Side-chain replacements in a nanobody against a mycobacterial protein

The starting design was a 118-residue nanobody modelled against a pyridoxamine 5'-phosphate oxidase N-terminal domain-containing protein from Mycobacteriaceae. All structures and binding outcomes here are computed predictions, with no affinity measurements behind them.

Target sequence, possibly a single domain: MGANLPVPTFDEVCAAKYVLLTTYTKDGRAKPAAVWAAPEDGELLVWTETTSWKVRRIRNTPRVSLAICDVRGKVRSGEIEGTARVLDTEGTQRARAAITRKYGLLGWVLVKASVVRRGSSGTIGLAVTA

Starting nanobody: QVQLQESGGGLVQPGGSLRLSCAASGSTSSIIVIGWYRQVPGKERELVATILIDGSRYFADSARGRFTISRGNAKNTVYLQMNNLKPEDTAVYYCWSAVSPDVPSFTWGQGTQVTVSS

In silico complex, binder last:
Amino acid sequence: MGANLPVPTFDEVCAAKYVLLTTYTKDGRAKPAAVWAAPEDGELLVWTETTSWKVRRIRNTPRVSLAICDVRGKVRSGEIEGTARVLDTEGTQRARAAITRKYGLLGWVLVKASVVRRGSSGTIGLAVTA
Amino acid sequence: QVQLQESGGGLVQPGGSLRLSCAASGSTSSIIVIGWYRQVPGKERELVATILIDGSRYFADSARGRFTISRGNAKNTVYLQMNNLKPEDTAVYYCWSAVSPDVPSFTWGQGTQVTVSS
Repeated sequence: MGANLPVPTFDEVCAAKYVLLTTYTKDGRAKPAAVWAAPEDGELLVWTETTSWKVRRIRNTPRVSLAICDVRGKVRSGEIEGTARVLDTEGTQRARAAITRKYGLLGWVLVKASVVRRGSSGTIGLAVTA
Repeated sequence: QVQLQESGGGLVQPGGSLRLSCAASGSTSSIIVIGWYRQVPGKERELVATILIDGSRYFADSARGRFTISRGNAKNTVYLQMNNLKPEDTAVYYCWSAVSPDVPSFTWGQGTQVTVSS
């Protein structure tokens, strides 16, 4: 399905409302997930649960793929390859701020709600370069 | 998994009021935020109001002052009270919830039509 769609530029991925972030298991199996993602300083920042499988996979295998998708994860573009890393506390604050800038009131509300429920360490940022 | 069911939509004259209900079922203890969007045909969905697990409420500018959001007592129901309705409030209203910042945790109801006719 996605293989027949135009491959986006990194900037086009950064501008998209939903990004399909594909992480990989140690044995190479693809695990796609729709995420919110926001650009900052040439990187694409993702904000997610600290204990999520995507964080674990990136710690082991930093190679990722990016595509544009809808809210349900249905691809709207071809894929580009990228490299992801897990951010420290300061980087995670930057990711939250970037999400708030891009997604407005809802972004701000989700950041607030997540801190209320899970504390500040319950979520973590990821940075993706292409 | 969370399931959301809206009710309470309908036809109302300008200046009137409606109360929308959203019944949540399933893994409702995991919800961190629940609220309401609306969609006018040909436009993107816009956030209207949200309520967090600590009771904090947040409103879009278009709703502030006219709409309120509340949670039922011991029930998994959230209400949107819409007062002084105007023709521009005509839209499909969707209940929405999230259990995490991850997009797959976002849950939408089927929508309920609100029509304000002049």

Numbering runs sequentially along each chain and follows no antibody scheme. The nanobody's CDR1 and CDR2 loops and nearby framework lay along a largely hydrophobic helical stretch of the target, from Leu105 to Arg118. Its CDR3 loop reached the target's strands, placing Pro101 against target Trp47, Asp102 by target Lys54, and Val103 against target Tyr18 and Trp36. Each step modified the baseline, meaning the best design up to that point.

Step 1. Ile32Lys in CDR1 and Pro101Ser in CDR3 gave a far poorer predicted binder. Ile32 had rested on target Ala113 and Arg117, and Pro101 on target Trp47, Thr48 and Thr123. The variant could not be placed reliably, so its contacts were unknown. Making both nonpolar sites polar may have cost too much packing.

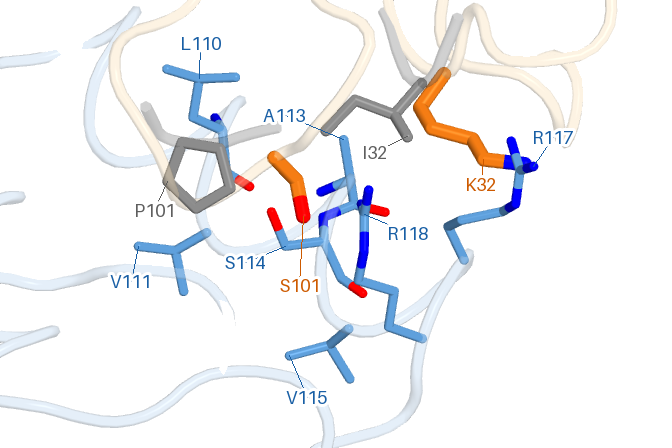
Ile32Lys and Pro101Ser overlaid on the earlier pose, with old side chains gray, new ones orange, and target residues, including Ala113 and Arg117, blue. In every panel, a dashed line is a polar contact in that particular model; the description keeps to bonds found in a majority of the models.

Step 2. Val33Gly in CDR1 with Ile53Leu in CDR2 made a much poorer predicted binder. Glycine gave up valine's packing on target Val109 and Ala113, while Leu53 kept target Arg117 but lost Val116. The thinner cover over the helix probably outweighed new CDR3 hydrogen bonds to target Glu49 and Trp36.

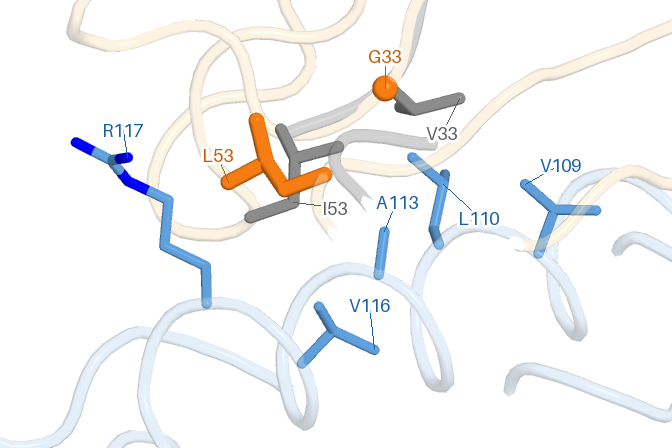
Val33Gly and Ile53Leu beside target Val109, Ala113, Val116 and Arg117.

Step 3. With Tyr58Leu and Phe59Lys in CDR2, the design was a poorer predicted binder. Leu58 still met target Trp108 and Val109, but Lys59 lost phenylalanine's faint touch on target Leu105. Binder Leu47 and Thr50 also came away from target Leu106 and Val109, respectively, suggesting looser packing at this end of the helix.

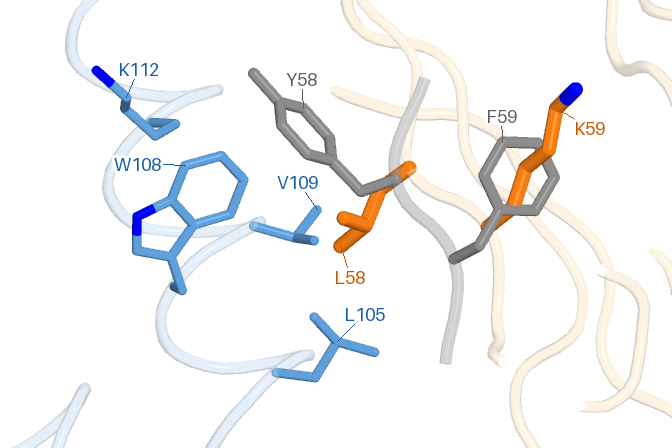
Tyr58Leu and Phe59Lys near target Leu105, Trp108 and Val109.

Step 4. Ile53Ser in CDR2 and Val99Thr in CDR3 produced a better predicted binder, which became the baseline. Ser53 only grazed target Val116 and Arg117, where isoleucine had packed, and Thr99 kept the backbone hydrogen bond to target Arg118. These contacts did not explain the gain.

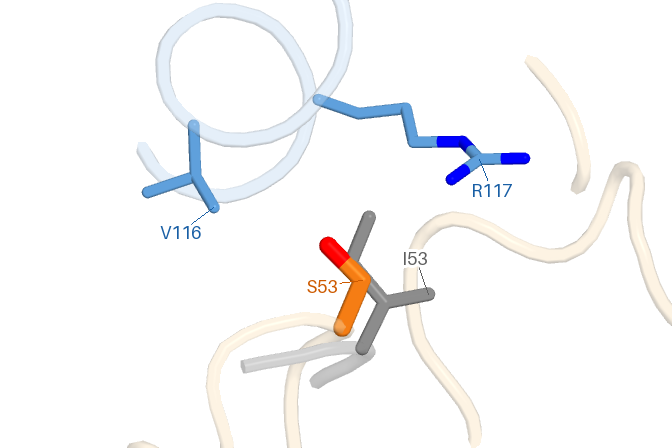
Ile53Ser beside target Val116 and Arg117.

Step 5. The CDR3 replacements Thr99Tyr and Pro101Met yielded a poorer predicted binder. Met101 kept target Trp47 and Thr123, reached Leu110 and Ser114, and made a backbone hydrogen bond to Glu49. Tyr99, however, lost the bond to target Arg118 and found no lasting partner. The bulkier pair may have shifted the loop unfavorably despite methionine's wider reach.

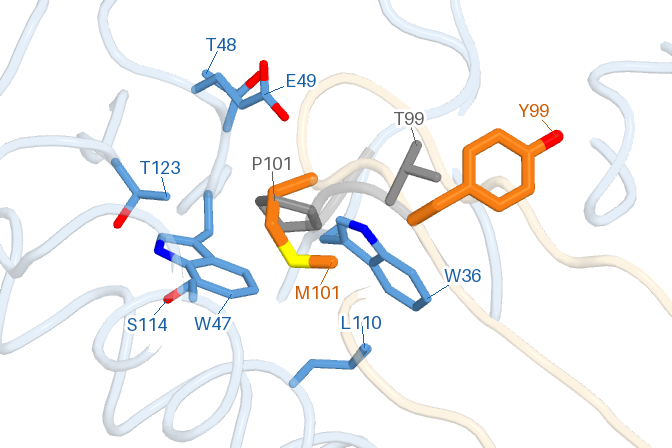
Thr99Tyr and Pro101Met with target Trp47, Glu49, Leu110 and Ser114.

Step 6. Val33Met in CDR1 and Pro101His in CDR3 left a far poorer predicted binder. Val33 had sat on target Ala113, and Pro101 against target Trp47, Thr48 and Thr123. No trustworthy arrangement of the complex emerged, so crowding by the larger side chains was only a possible cause.

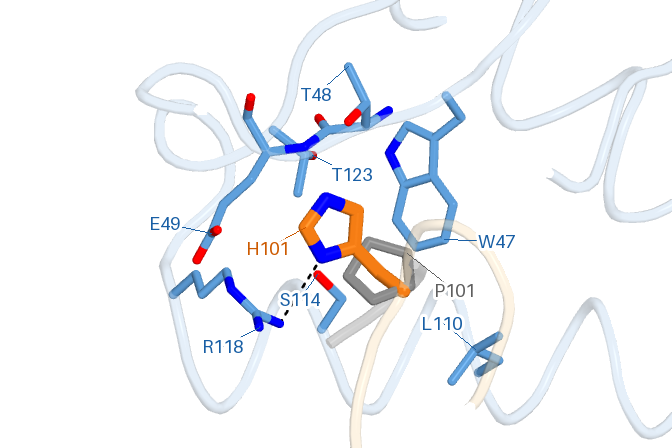
Pro101His among target Trp47, Thr48, Glu49 and Thr123.

Step 7. Ala98Lys and Phe106Trp, both in CDR3, resulted in a much poorer predicted binder. Lys98 pressed on target Leu110, which alanine had only brushed. Trp106 met target Val71 and Leu106 in place of phenylalanine's partners, Trp36 and Leu110. A charge beside a hydrophobic surface, the displaced ring, or both could have been responsible.

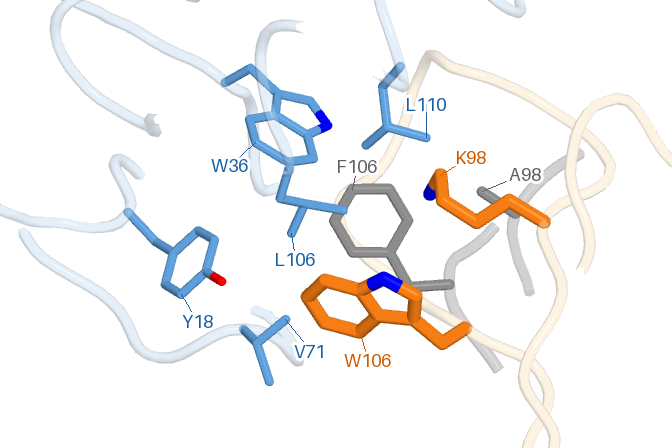
Ala98Lys and Phe106Trp with target Trp36, Val71, Leu106 and Leu110.

Step 8. Asp102Glu and Val103Pro in CDR3 gave a comparable predicted binder, and the baseline stood. Glu102 kept the salt bridge to target Lys54 and the hydrogen bond to Thr48, and added a bond to the backbone of target Glu49. Pro103 held target Tyr18, Ala34, Val35 and Trp36 but lost Val71. Gains and losses may have cancelled.

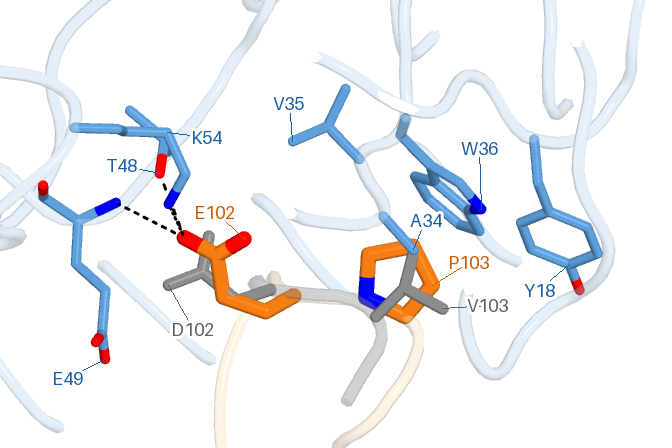
Asp102Glu and Val103Pro near target Tyr18, Trp36, Thr48, Glu49 and Lys54.

Step 9. Pro101Val and Phe106Gln in CDR3 made a better predicted binder, and both were carried forward. Val101 retained proline's packing, added target Glu49, and formed a backbone hydrogen bond to target Trp36. Unlike proline, valine has a backbone NH and no ring constraint, which may have helped the loop settle. Gln106 kept target Trp36 and lost Leu110, and both it and binder Pro104 gained backbone bonds to target Arg72. Binder Thr99 lost its bond to target Arg118. Neither replacement was tested alone.

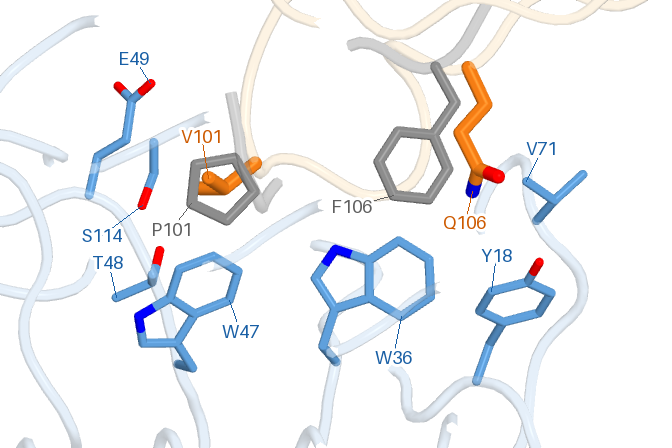
Pro101Val and Phe106Gln with target Trp36, Trp47, Thr48 and Glu49.

Step 10. Asp54Asn in CDR2 with Val101Ser in CDR3 was a far poorer predicted binder. Asn54 lay on target Val116 as aspartate had. Ser101 hydrogen-bonded to target Glu49 and still touched Trp47, but lost the Trp36 bond and the packing on Thr48 and Thr123. The loop's bonds to target Arg72 also went. Polar contacts seemed a poor substitute for nonpolar bulk here.

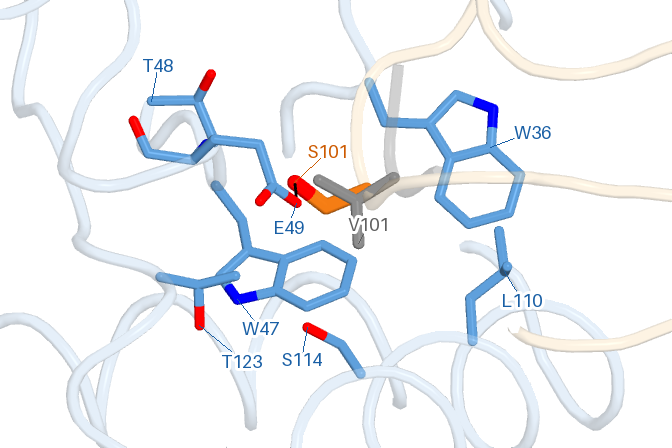
Val101Ser among target Trp36, Trp47, Glu49 and Thr123.

Step 11. Ser30Arg in CDR1 and Val103Pro in CDR3 led to a much poorer predicted binder. Arg30 only skimmed target Arg117, without the backbone hydrogen bond that Ser30 had made. Pro103 lost target Trp36 and Val71, and binder Val101 no longer bonded to Trp36. Either loop could have accounted for the decline.

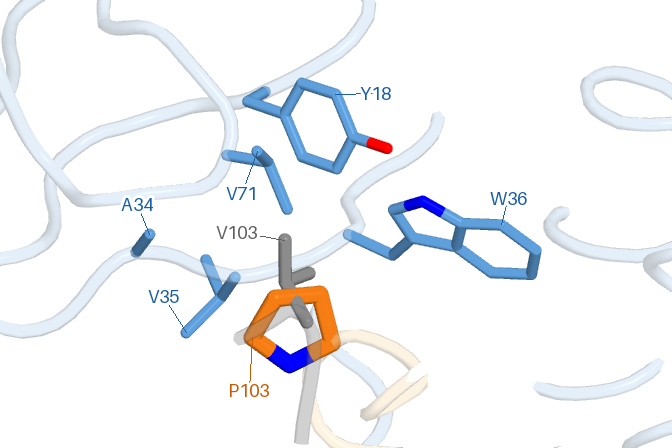
Val103Pro against target Tyr18, Ala34, Val35, Trp36 and Val71.

Step 12. Pairing Arg57Thr in CDR2 with Val103Pro also gave a far poorer predicted binder. Position 57 had no stable target contact before or after. Pro103 again lost target Val71, while binder Thr50 and Tyr58 left target Val109. Proline was the likelier cause, but it had been tolerated alongside Glu102 in step 8, so any cost apparently depended on the surrounding loop.

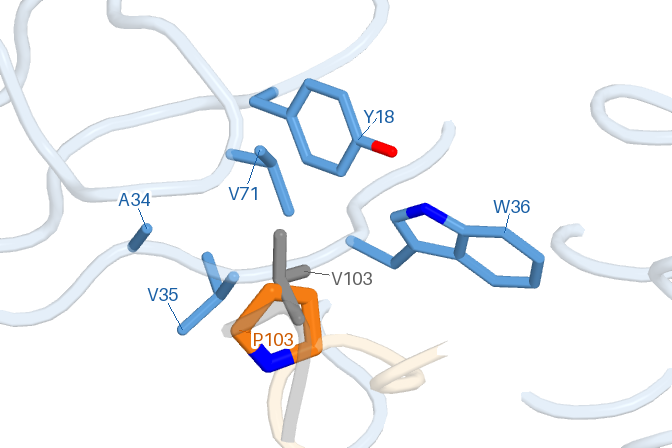
Val103Pro with target Tyr18, Trp36 and Val71.

Step 13. With Val103Leu and Pro104Leu in CDR3, the nanobody was a poorer predicted binder. Leu103, although larger than valine, lost target Val71. Leu104 gave up proline's packing on target Ala34 and its backbone bond to Arg72, and binder Gln106 left target Trp36. A new salt bridge from binder Glu44 to target Lys17 evidently did not compensate.

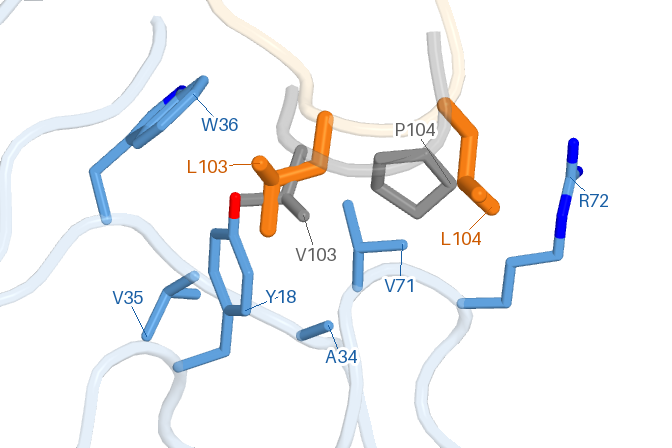
Val103Leu and Pro104Leu near target Ala34, Trp36, Val71 and Arg72.

Step 14. Asp102Glu and Pro104Ser in CDR3 yielded a better predicted binder and a new baseline. Glu102 kept the salt bridge to target Lys54, gained hydrogen bonds to target Thr48 and the Glu49 backbone, and packed against Glu49 despite their like charges. Ser104 made no lasting contact and the bonds to target Arg72 disappeared, but binder Thr99 regained target Arg118. Glutamate's longer reach plausibly helped, this time with Val103 intact, though its share could not be separated from serine's.

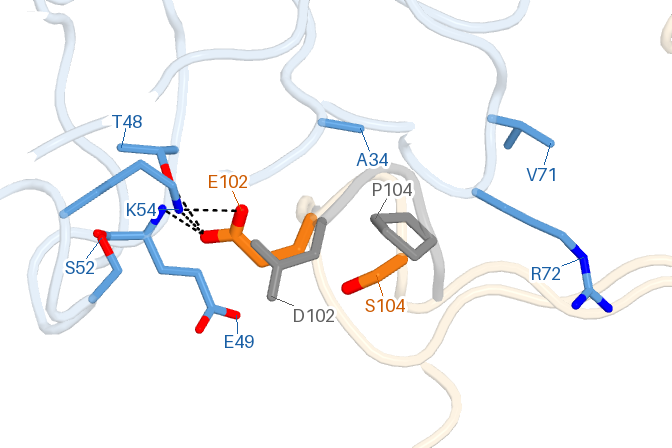
Asp102Glu and Pro104Ser with target Thr48, Glu49, Lys54 and Arg72.

Step 15. Val33Tyr in CDR1 and Leu52Phe in CDR2 produced a poorer predicted binder. Tyr33 kept target Val109 and Ala113, and Phe52 added target Trp108 and Val109 to leucine's partners, Lys112 and Ala113. Yet binder Ile32, Leu47 and Thr50 lost target Ala113, Leu106 and Val109, respectively. The rings may have displaced their neighbors along the helix.

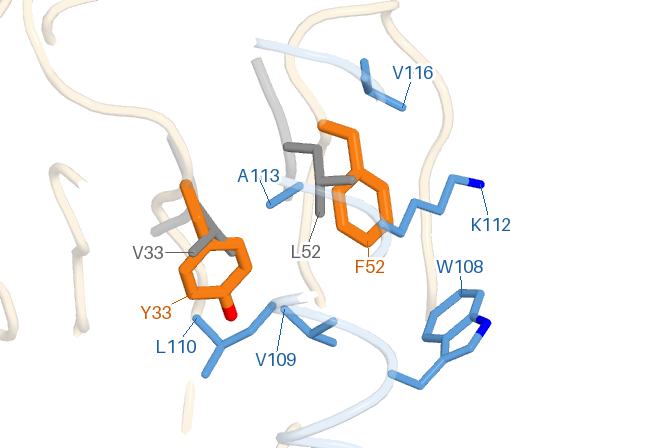
Val33Tyr and Leu52Phe against target Trp108, Val109, Lys112 and Ala113.

Step 16. The CDR2 replacements Thr50Arg and Ser53Gly made a far poorer predicted binder. Arg50 still lay against target Val109 but brought a positive charge close to target Lys112. Gly53 lost serine's light contact with target Val116 and Arg117. Charge repulsion and a floppier loop were both plausible causes.

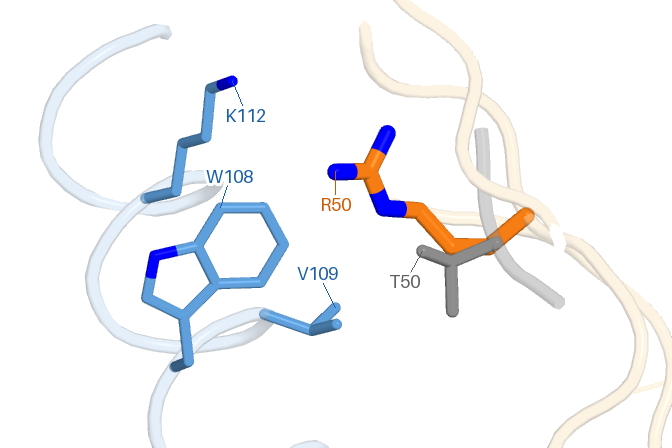
Thr50Arg beside target Trp108, Val109 and Lys112.

Step 17. Ile32Asp in CDR1 with Thr50Tyr in CDR2 was a much poorer predicted binder. Asp32 formed salt bridges with target Arg117 and Arg118 but left Ala113. Tyr50 kept target Val109 and reached Leu106, which binder Leu47 lost, and binder Thr99 no longer bonded to target Arg118. The salt bridges may not have repaid the cost of stripping water from aspartate and accommodating tyrosine.

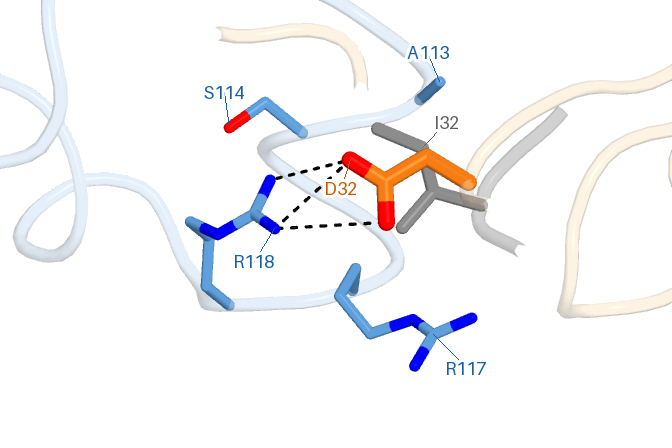
Ile32Asp with target Ala113, Ser114, Arg117 and Arg118.

Step 18. Val33Ile in CDR1 and Phe59Tyr in CDR2 gave an essentially equivalent predicted binder and were not kept. Ile33 covered target Val109 and Ala113 as valine had, and Tyr59 remained at the fringe of target Leu105. Binder Thr50 lost target Val109, but these conservative changes otherwise preserved the interface.

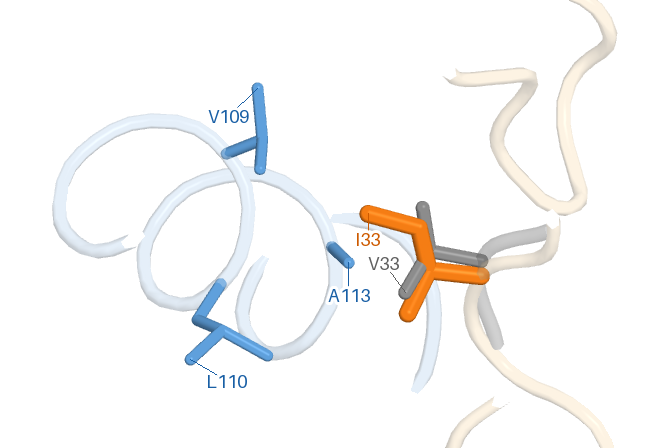
Val33Ile against target Val109, Leu110 and Ala113.

The best design came from step 14 and carried Ile53Ser, Val99Thr, Pro101Val, Asp102Glu, Pro104Ser and Phe106Gln. It was a far better predicted binder than the start, with a confidently modelled interface.

Final nanobody: QVQLQESGGGLVQPGGSLRLSCAASGSTSSIIVIGWYRQVPGKERELVATILSDGSRYFADSARGRFTISRGNAKNTVYLQMNNLKPEDTAVYYCWSATSVEVSSQTWGQGTQVTVSS

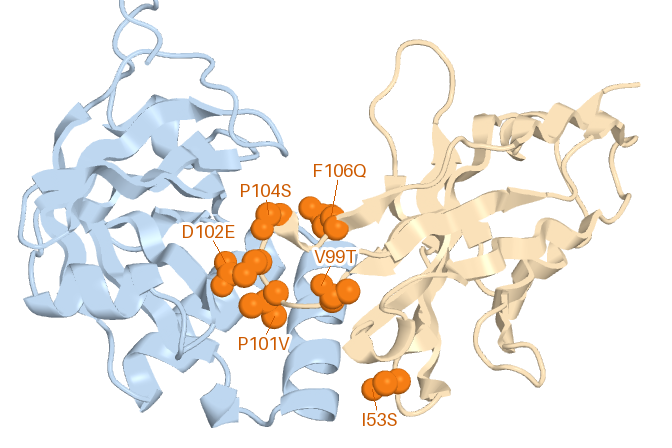
The whole final complex, with the target pale blue, the binder pale orange, and side chains that differ from the start as orange spheres.

On the target's strands, the predictions favored a CDR3 with an acid between compact nonpolar side chains. Binder Val101 packed against target Trp47, Thr48 and Thr123, Glu102 reached target Lys54 and the Glu49 backbone, and Val103 covered the patch formed by target Tyr18, Ala34 to Trp36, and Val71. Polar residues were accepted at binder positions 53, 99, 104 and 106.

Along the target's helix, the predictions favored keeping modestly sized, uncharged side chains at binder Ile32, Val33 (or isoleucine), Thr50 and Leu52. Binder Leu47, Tyr58 and Trp96 covered the hydrophobic end, while the CDR1 and CDR3 backbones bonded to target Arg117 and Arg118.

Designs fared worse in prediction with charges at binder positions 32, 50 or 98, with glycine or much larger residues at 33, or with serine, methionine or histidine at 101. No variant that replaced Val103 improved on its baseline. Because replacements always came in pairs, these preferences for single positions remain inferences. Added salt bridges or hydrogen bonds often failed to rescue a design that had lost nonpolar packing.